An arginine on one of the target's helices stands out at this binding site: the starting binder pairs with its charge, rests a proline against it and hydrogen-bonds to its backbone. The target is a metal-binding protein from Geodermatophilaceae, or possibly one domain of it, and its partner is a 94-residue minibinder.

Target sequence: MSRRPVPGGDAGGPLVALCVGHRCAALRRLAGTADGVDQLAEAVRHTTGAVLVTADCLGRCDRAALAGLAHRSPGTGRPGPALWVSEVQTPERTAGLVAWVNAGGPGVAGTATDLPECLRAAVAGVGPPLRPA

Starting binder sequence: QTVRVRAKNAKIKKVKKTKKDGVEIVDKEVEVPDDDDLEIVIPTENNRFAKIDVPPNFPDGQSFEIPFPPSRRVFVTTTRDGNTRTFRIRVRLQ

Predicted structure:
């Protein structure tokens, strides 16, 4: 039971959904980025308003390693539509995810304009679920 | 098909399940010591799970909606009272 009023408004922040199942882990191992999940988790821990969601399967394990990127709206905390990014196990994309989170998860309004280029190049879809091609 | 909370010393304060227009809503109120990590485990389709890591520095009075999984929508707010945080978790199961 909460007895405190809500403090000032939510400034928002990044939300990351990340595949961590067996296929995604194997892909990270092959790419030399097995520690990438921990690196991202640390970035989330150090970023105000950030949220990390992990799952064995984000609905399309064949597009692994898959990540969903969204920005939580100021005030409400509601995420906008997610950009789904495939093959995030590479060193460049792992670093790009960490950098994006550290920067506060700038704008994901159904476009990729504020994402690092390595992530923009791997956008596979928009919306809560990524459906198979 | 149960929303779970994992923390070293979590205390479940309230659980409410309602069904409206064929949609089940699960509400949980959980107290967690301020220094503990919180993991919220949400069942998804095909006996799978999504895990939400909510770190100790998560801003008070915030809420969010998870865009994944598509049939599971989660609203979480937190407030702090002394050395504990109270999480109010609402999950819509479709």

That arginine is Arg45. Nearby, binder Lys51 and Asp53 pair backbone to backbone with a target strand at Thr54 and Leu52, while binder Ile52, Phe58, Phe64 and Ile66 cover the strand's Val51 and Val53. All structures and binding changes here come from computer prediction, not laboratory measurement. Each design is built on, and compared with, the best one so far, called the current lead.

## Design 1: position 81

Binder Asp81 sits on a strand and makes no lasting contact with the target. Does changing Asp81 to Ile matter?

The substitution is predicted to be deleterious, and the starting binder remains the current lead. The variant has no reliable docked position, which the contacts do not explain.

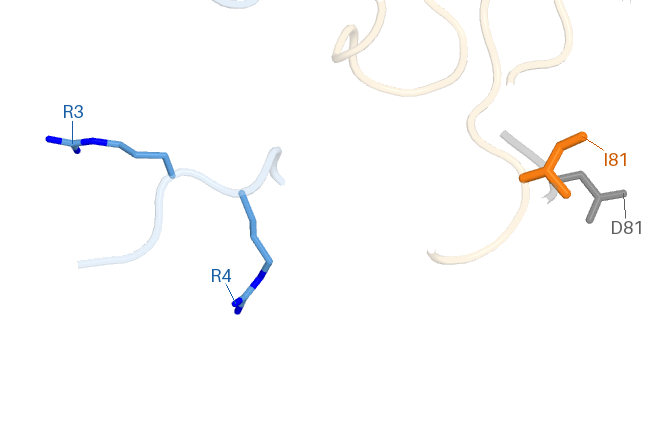
Binder Asp81 to Ile, with the old side chain in gray, the new one in orange, and target Arg3 and Arg4 in blue. Throughout, dashed lines are the polar contacts of just the one model drawn; only those that persist from model to model count as bonds in the text.

## Design 2: position 64

Phe64, on a binder strand, lies against target Val51 and Arg72. What follows from Phe64 to Tyr, which adds a hydroxyl?

This design underperforms in silico and is dropped. It cannot be placed confidently on the target, perhaps because a polar group is costly to bury beside a valine.

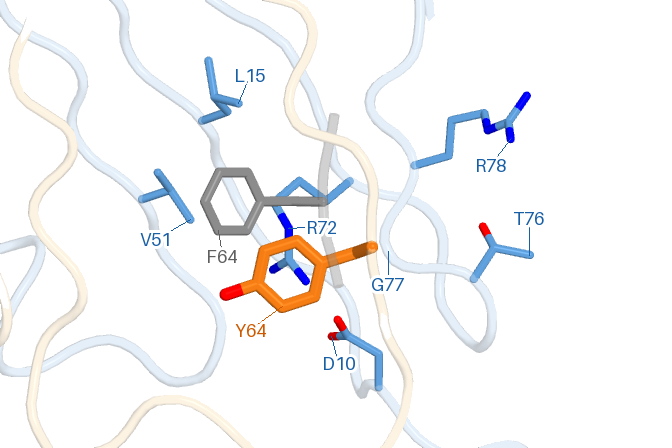
Binder Phe64 to Tyr, with target residues including Leu15, Val51 and Arg72.

## Design 3: position 64 again

How does binder Phe64 to Leu fare, putting a smaller, aliphatic side chain where the ring meets target Val51 and Arg72?

It is predicted to boost binding, and Leu64 enters the current lead. Leucine keeps both partners. Taken with the tyrosine result, this suggests a spot suited to a compact nonpolar group, with no need for a ring.

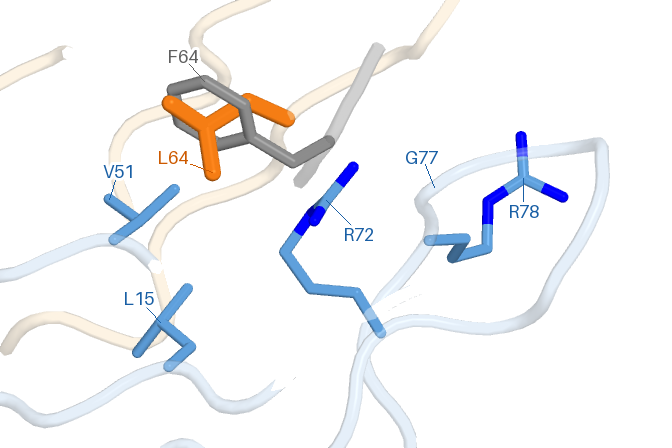
Binder Phe64 to Leu, shown with target Leu15, Val51 and Arg72.

## Design 4: positions 49, 50 and 53

On the binder's pairing strand, Phe49 and Ala50 graze the target around Thr54 and Ala55, and Asp53 shares a backbone hydrogen bond with target Leu52. What happens with Phe49 to Ile, Ala50 to Thr and Asp53 to Ala together?

The combination is predicted to be very harmful and is discarded. No dependable complex emerges. The new branched side chains might crowd the paired strands, but no single substitution can be blamed.

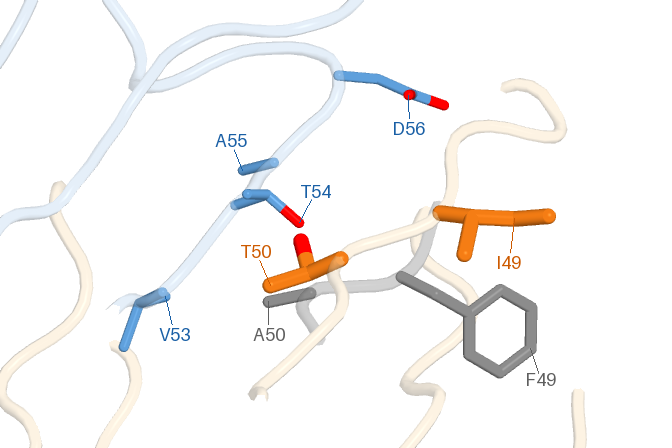
Binder Phe49 to Ile and Ala50 to Thr, with target Val53 through Asp56.

## Design 5: positions 50, 67 and 69

Binder Ala50 skims target Val53 through Ala55. On the next binder strand, Pro67 rests on target Pro128, while Pro69 has no consistent partner. What comes of Ala50 to Thr, Pro67 to Val and Pro69 to Tyr?

They are predicted to diminish binding sharply, so the current lead stands. The binder's placement becomes uncertain. Removing prolines may loosen the local backbone, though Thr50, shared with the previous design, could also be responsible.

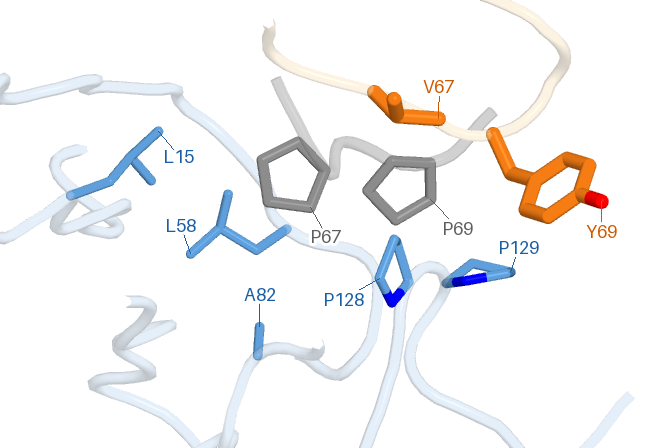
Binder Pro67 to Val and Pro69 to Tyr, overlaid on the earlier design's pose, with target Leu15, Pro128 and Pro129.

## Design 6: positions 51 and 59

The backbone of binder Lys51 pairs with target Thr54, and binder Pro59, in a loop, sits against target Gly49. How does the design respond to Lys51 to Met with Pro59 to Leu?

It underperforms badly in silico, and neither substitution is kept. No convincing bound arrangement is found. The loop may depend on proline's rigidity, but the two effects cannot be separated here.

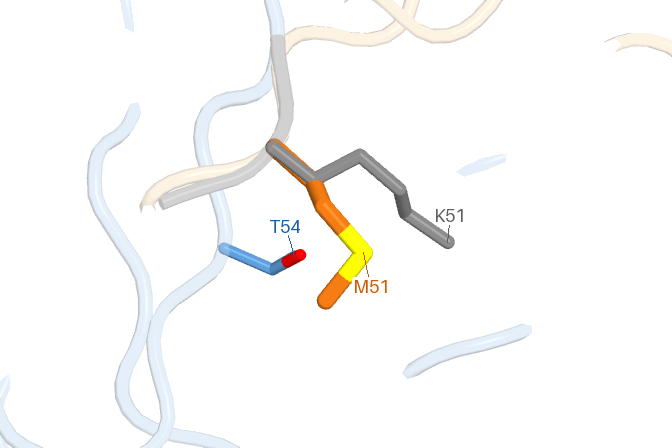
Binder Lys51 to Met, with target Thr54.

## Design 7: position 59

What if the binder's loop proline against target Gly49 is changed alone, as Pro59 to Thr?

The substitution is predicted to be harmful, and proline stays. The binder shifts, with Thr59 only brushing target Gly9. Binder Phe68 gains target Val53, but binder Phe58 leaves target Val51 and Arg72, and binder Pro67 leaves target Pro128. Proline probably shapes the loop so that neighboring Phe58 can reach its partners.

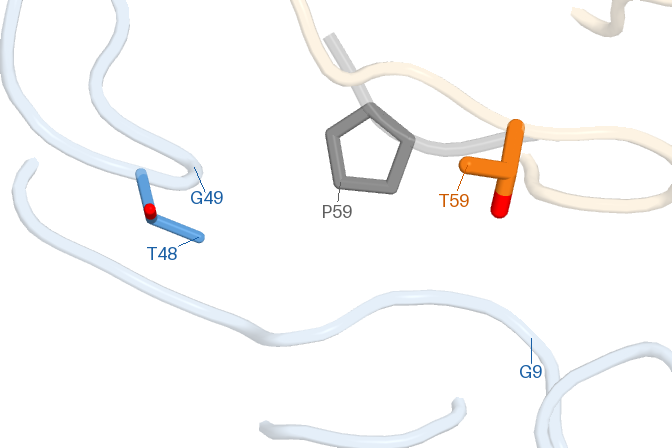
Binder Pro59 to Thr, with target Gly9, Thr48 and Gly49.

## Design 8: position 52

Ile52, in the middle of the binder's pairing strand, presses on target Val53. Does Ile52 to Leu, a swap between isomers, make a difference?

It is predicted to be strongly deleterious and is not carried forward. The binder no longer settles into a clear position. Isoleucine branches next to the backbone, which favors strands and may also give a closer fit against the valine.

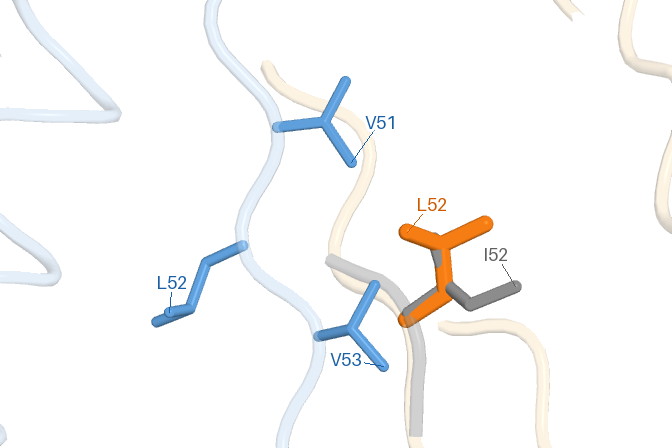
Binder Ile52 to Leu, overlaid on the earlier design's pose, with target Val51, Leu52 and Val53.

## Design 9: position 68

In the current lead, the binder strand residue Phe68 leans on target Ala55. What is the effect of Phe68 to Tyr?

Tyrosine is predicted to diminish binding greatly, so phenylalanine is retained. The modelled complex is too uncertain to interpret. As the hydroxyl is the only addition, a plausible cause is a polar group forced into nonpolar surroundings.

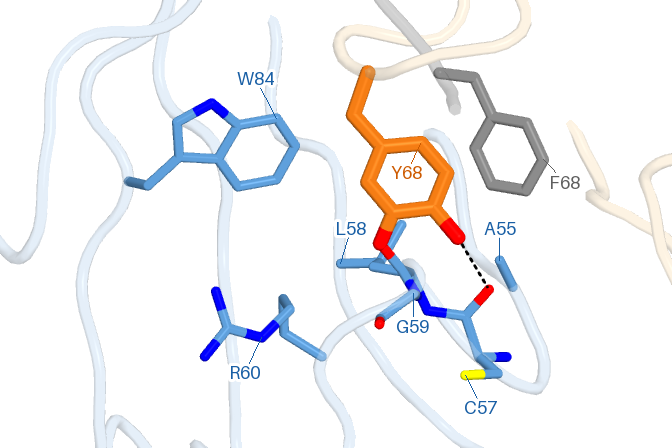
Binder Phe68 to Tyr, with target residues including Ala55, Leu58 and Trp84.

## Design 10: position 61

Binder Gly61 begins a strand and has no regular contact with the target. What does Gly61 to Ser do?

The change is predicted to be neutral, leaving the current lead as it is. Serine makes only glancing contact with target Asp10, so there seems to be room for a side chain but little to gain.

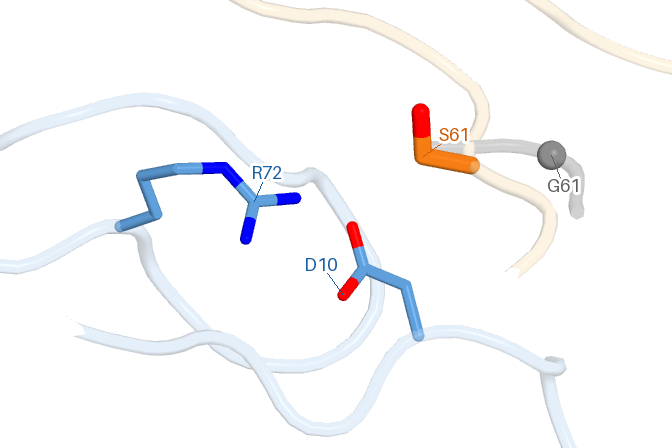
Binder Gly61 to Ser, with target Asp10 and Arg72.

## Design 11: positions 67 and 68

Binder Pro67 and Phe68 contact target Pro128 and Ala55, respectively. How do Pro67 to Val and Phe68 to Gln fare as a pair?

The pair underperforms by a wide margin in silico and is set aside. It yields no trustworthy docking. A polar residue at 68 echoes design 9, and Val67 echoes design 5, so either or both may be at fault.

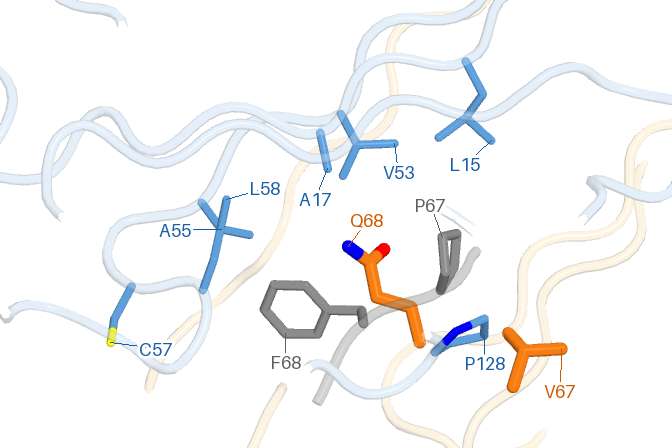
Binder Pro67 to Val and Phe68 to Gln, overlaid on the earlier design's pose, with target Ala55, Leu58 and Pro128.

## Design 12: positions 53 and 69

Binder Asp53 holds target Leu52 through the backbone, and binder Pro69 lacks a steady partner. What happens when both become aromatic, through Asp53 to Phe and Pro69 to Tyr?

This design is predicted to be beneficial and becomes the current lead. Phe53 keeps the backbone bond and nestles against target Ala41, Val44 and Leu52, while Tyr69 just skims target Cys57 and Pro129. Binder Pro55 gains target Val44, though binder Ile66 and Pro67 lose target Val53 and Pro128. Covering a nonpolar patch with a ring in place of a charge is the likeliest explanation, but neither substitution is tested alone.

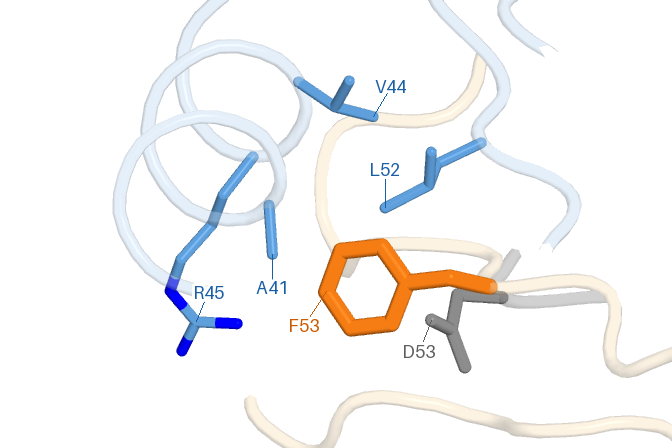
Binder Asp53 to Phe, with target Ala41, Val44, Arg45 and Leu52.

## Design 13: positions 49, 51 and 62

Binder Phe49 and Lys51 now make backbone hydrogen bonds with target Asp56 and Thr54, while binder Gln62, on the next strand, grazes target Gly75. What results from Phe49 to Glu, Lys51 to Val and Gln62 to Phe?

The design outperforms the current lead in silico, and all three substitutions carry forward. Both backbone bonds persist, and Phe62 lightly touches target Asp10. Binder Phe68 picks up target Leu58 as binder Pro56 loses target Arg45. Valine's preference for strands may help, but the contacts offer no clear cause.

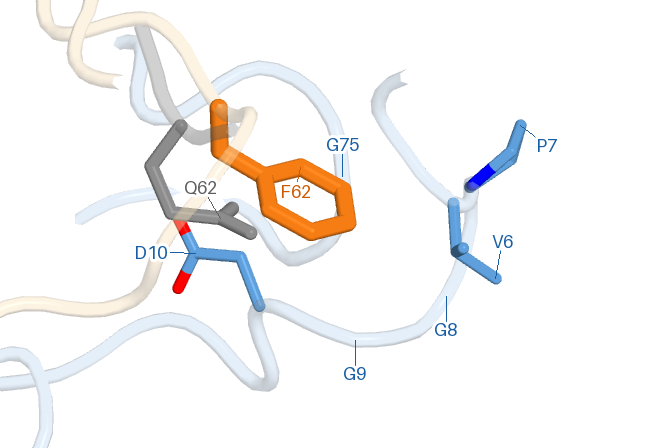
Binder Gln62 to Phe, with target Val6 through Asp10 and Gly75.

## Design 14: position 62

The binder's new Phe62 hardly reaches target Asp10. What does removing the ring, with Phe62 to Ala, bring?

The substitution is predicted to be helpful and joins the current lead. Ala62 fits against target Asp10. Binder Thr44 now touches target Ala133 and hydrogen-bonds to its backbone, and binder Pro56 regains target Arg45. In exchange, binder Phe68 loses target Leu58, and binder Tyr69 loses a hydrogen bond to the backbone of target Cys57. A small side chain may let the binder sit more snugly beside the target loop.

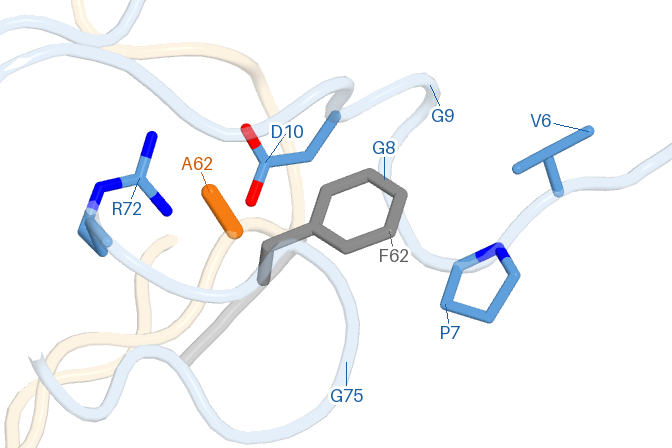
Binder Phe62 to Ala, with target residues including Asp10, Arg72 and Gly75.

## Design 15: positions 48 and 70

Arg48, on the binder's pairing strand, lies against target Asp56 and Cys57, and the backbone of binder loop residue Pro70 hydrogen-bonds to target Arg131. Do Arg48 to Tyr and Pro70 to His alter the picture?

They are predicted to be harmless but bring no gain, and are not adopted. Tyr48 keeps the same partners, suggesting that this contact needs no positive charge. His70 has no stable contact, and binder Tyr69 loses its backbone bond with target Pro132, perhaps offset by binder Pro67 meeting target Pro79.

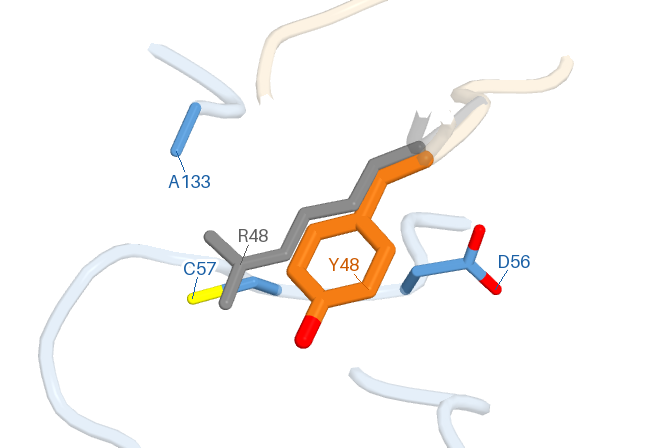
Binder Arg48 to Tyr, with target Asp56, Cys57 and Ala133.

## Design 16: positions 60, 68 and 70

Binder loop residue Asp60 brushes target Gly8, binder Phe68 now rests on target Pro132, and binder Pro70 bonds to target Arg131. What about Asp60 to Ser, Phe68 to Ile and Pro70 to Leu?

Together they are predicted to be neutral, and the current lead holds. Ser60 and Leu70 only graze target Gly8 and Arg131, while Ile68 settles on target Leu130. Binder Pro67 gains target Pro79, but binder Thr44 leaves target Ala133 and binder Glu49 loses its backbone pairing with target Asp56. Position 68 seems to accept another nonpolar side chain, at least in this combination.

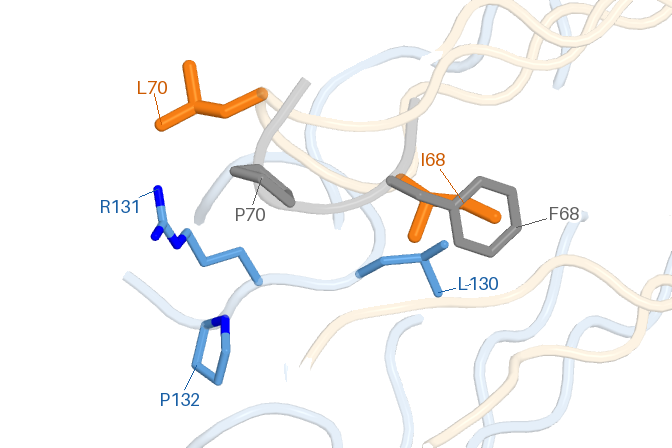
Binder Phe68 to Ile and Pro70 to Leu, with target Leu130, Arg131 and Pro132.

## Design 17: position 61 again

Binder Gly61 still has no regular partner on the target. Does the longer side chain of Gly61 to Gln change anything?

The predicted effect is neutral, and glycine stays. Gln61 finds no lasting contact either, which suggests a peripheral position. Elsewhere, binder Thr44 and Pro67 gain target Pro132 and Pro79, while binder Arg48 leaves target Cys57 and binder Glu49 loses its hydrogen bonding to target Asp56.

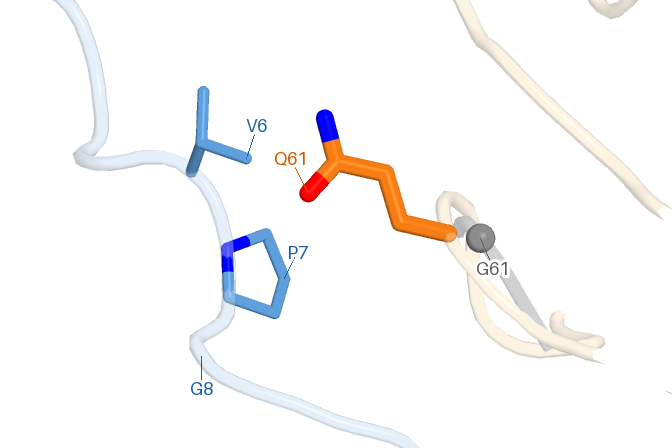
Binder Gly61 to Gln, with target Val6, Pro7 and Gly8.

## Design 18: positions 58 and 63

Binder loop residue Phe58 covers target Val51 and Arg72, and the backbone of binder strand residue Ser63 hydrogen-bonds to that arginine. What is the outcome of Phe58 to Arg with Ser63 to Thr?

The pair is predicted to be highly deleterious and is rejected. Arg58 forms a salt bridge with target Asp10 but sits near the like charge of target Arg72, and Thr63 only skims target Gly8, Asp10 and Thr76. Binder Thr44 and Arg48 lose target Ala133 and Asp56, although binder Pro67 and Phe68 gain target Pro79 and Val53. Lost nonpolar cover and charge repulsion probably outweigh the salt bridge, though Thr63 may contribute.

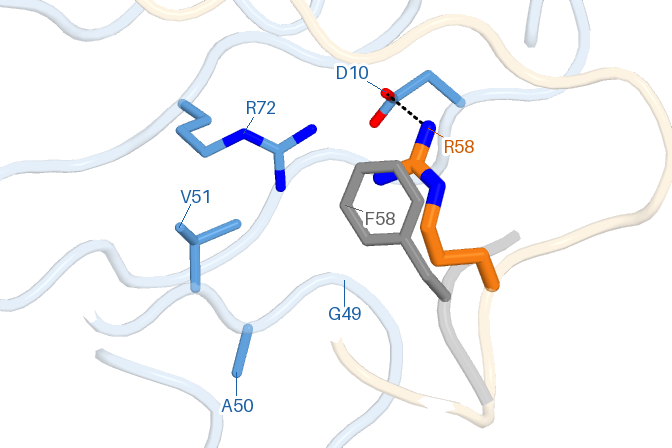
Binder Phe58 to Arg, with target residues including Asp10, Val51 and Arg72.

## What the predictions favor

The best overall is design 14, which far outperforms the starting binder in silico. It carries Phe49 to Glu, Lys51 to Val, Asp53 to Phe, Gln62 to Ala, Phe64 to Leu and Pro69 to Tyr.

Final binder sequence: QTVRVRAKNAKIKKVKKTKKDGVEIVDKEVEVPDDDDLEIVIPTENNREAVIFVPPNFPDGASLEIPFYPSRRVFVTTTRDGNTRTFRIRVRLQ

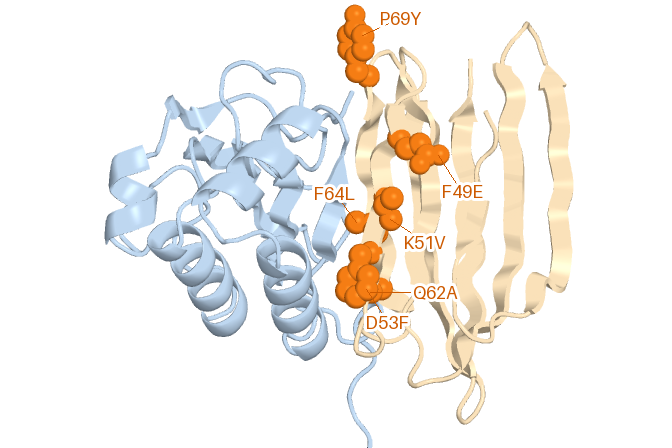
The whole final complex, with the target in pale blue, the binder in pale orange and the side chains that differ from the start as orange spheres.

The predictions favor a binder strand whose residues 49, 51 and 53 pair with the backbone of target Asp56, Thr54 and Leu52, flanked by well-fitted nonpolar side chains. These are isoleucine at 52, leucine at 64 against target Val51 and Arg72 and, judging from combined substitutions, phenylalanine at 58 on the same patch and at 53 against target Ala41 and Val44. Proline is favored at binder position 59, and alanine over phenylalanine at 62. Around this core, binder Asp37 and Glu65 form modelled salt bridges with target Arg45 and Arg78, though neither is varied, and binder Thr44 and residues 68 to 70 hold the target's tail.

Binder positions 48, 60, 61 and 70 appear tolerant. The predictions argue against polar groups at 64 and 68, a positive charge at 58 beside target Arg72, replacing Pro59, and even the modest change from isoleucine to leucine at 52. Threonine at 50 and valine at 67 also deserve caution, although each appears only alongside other substitutions.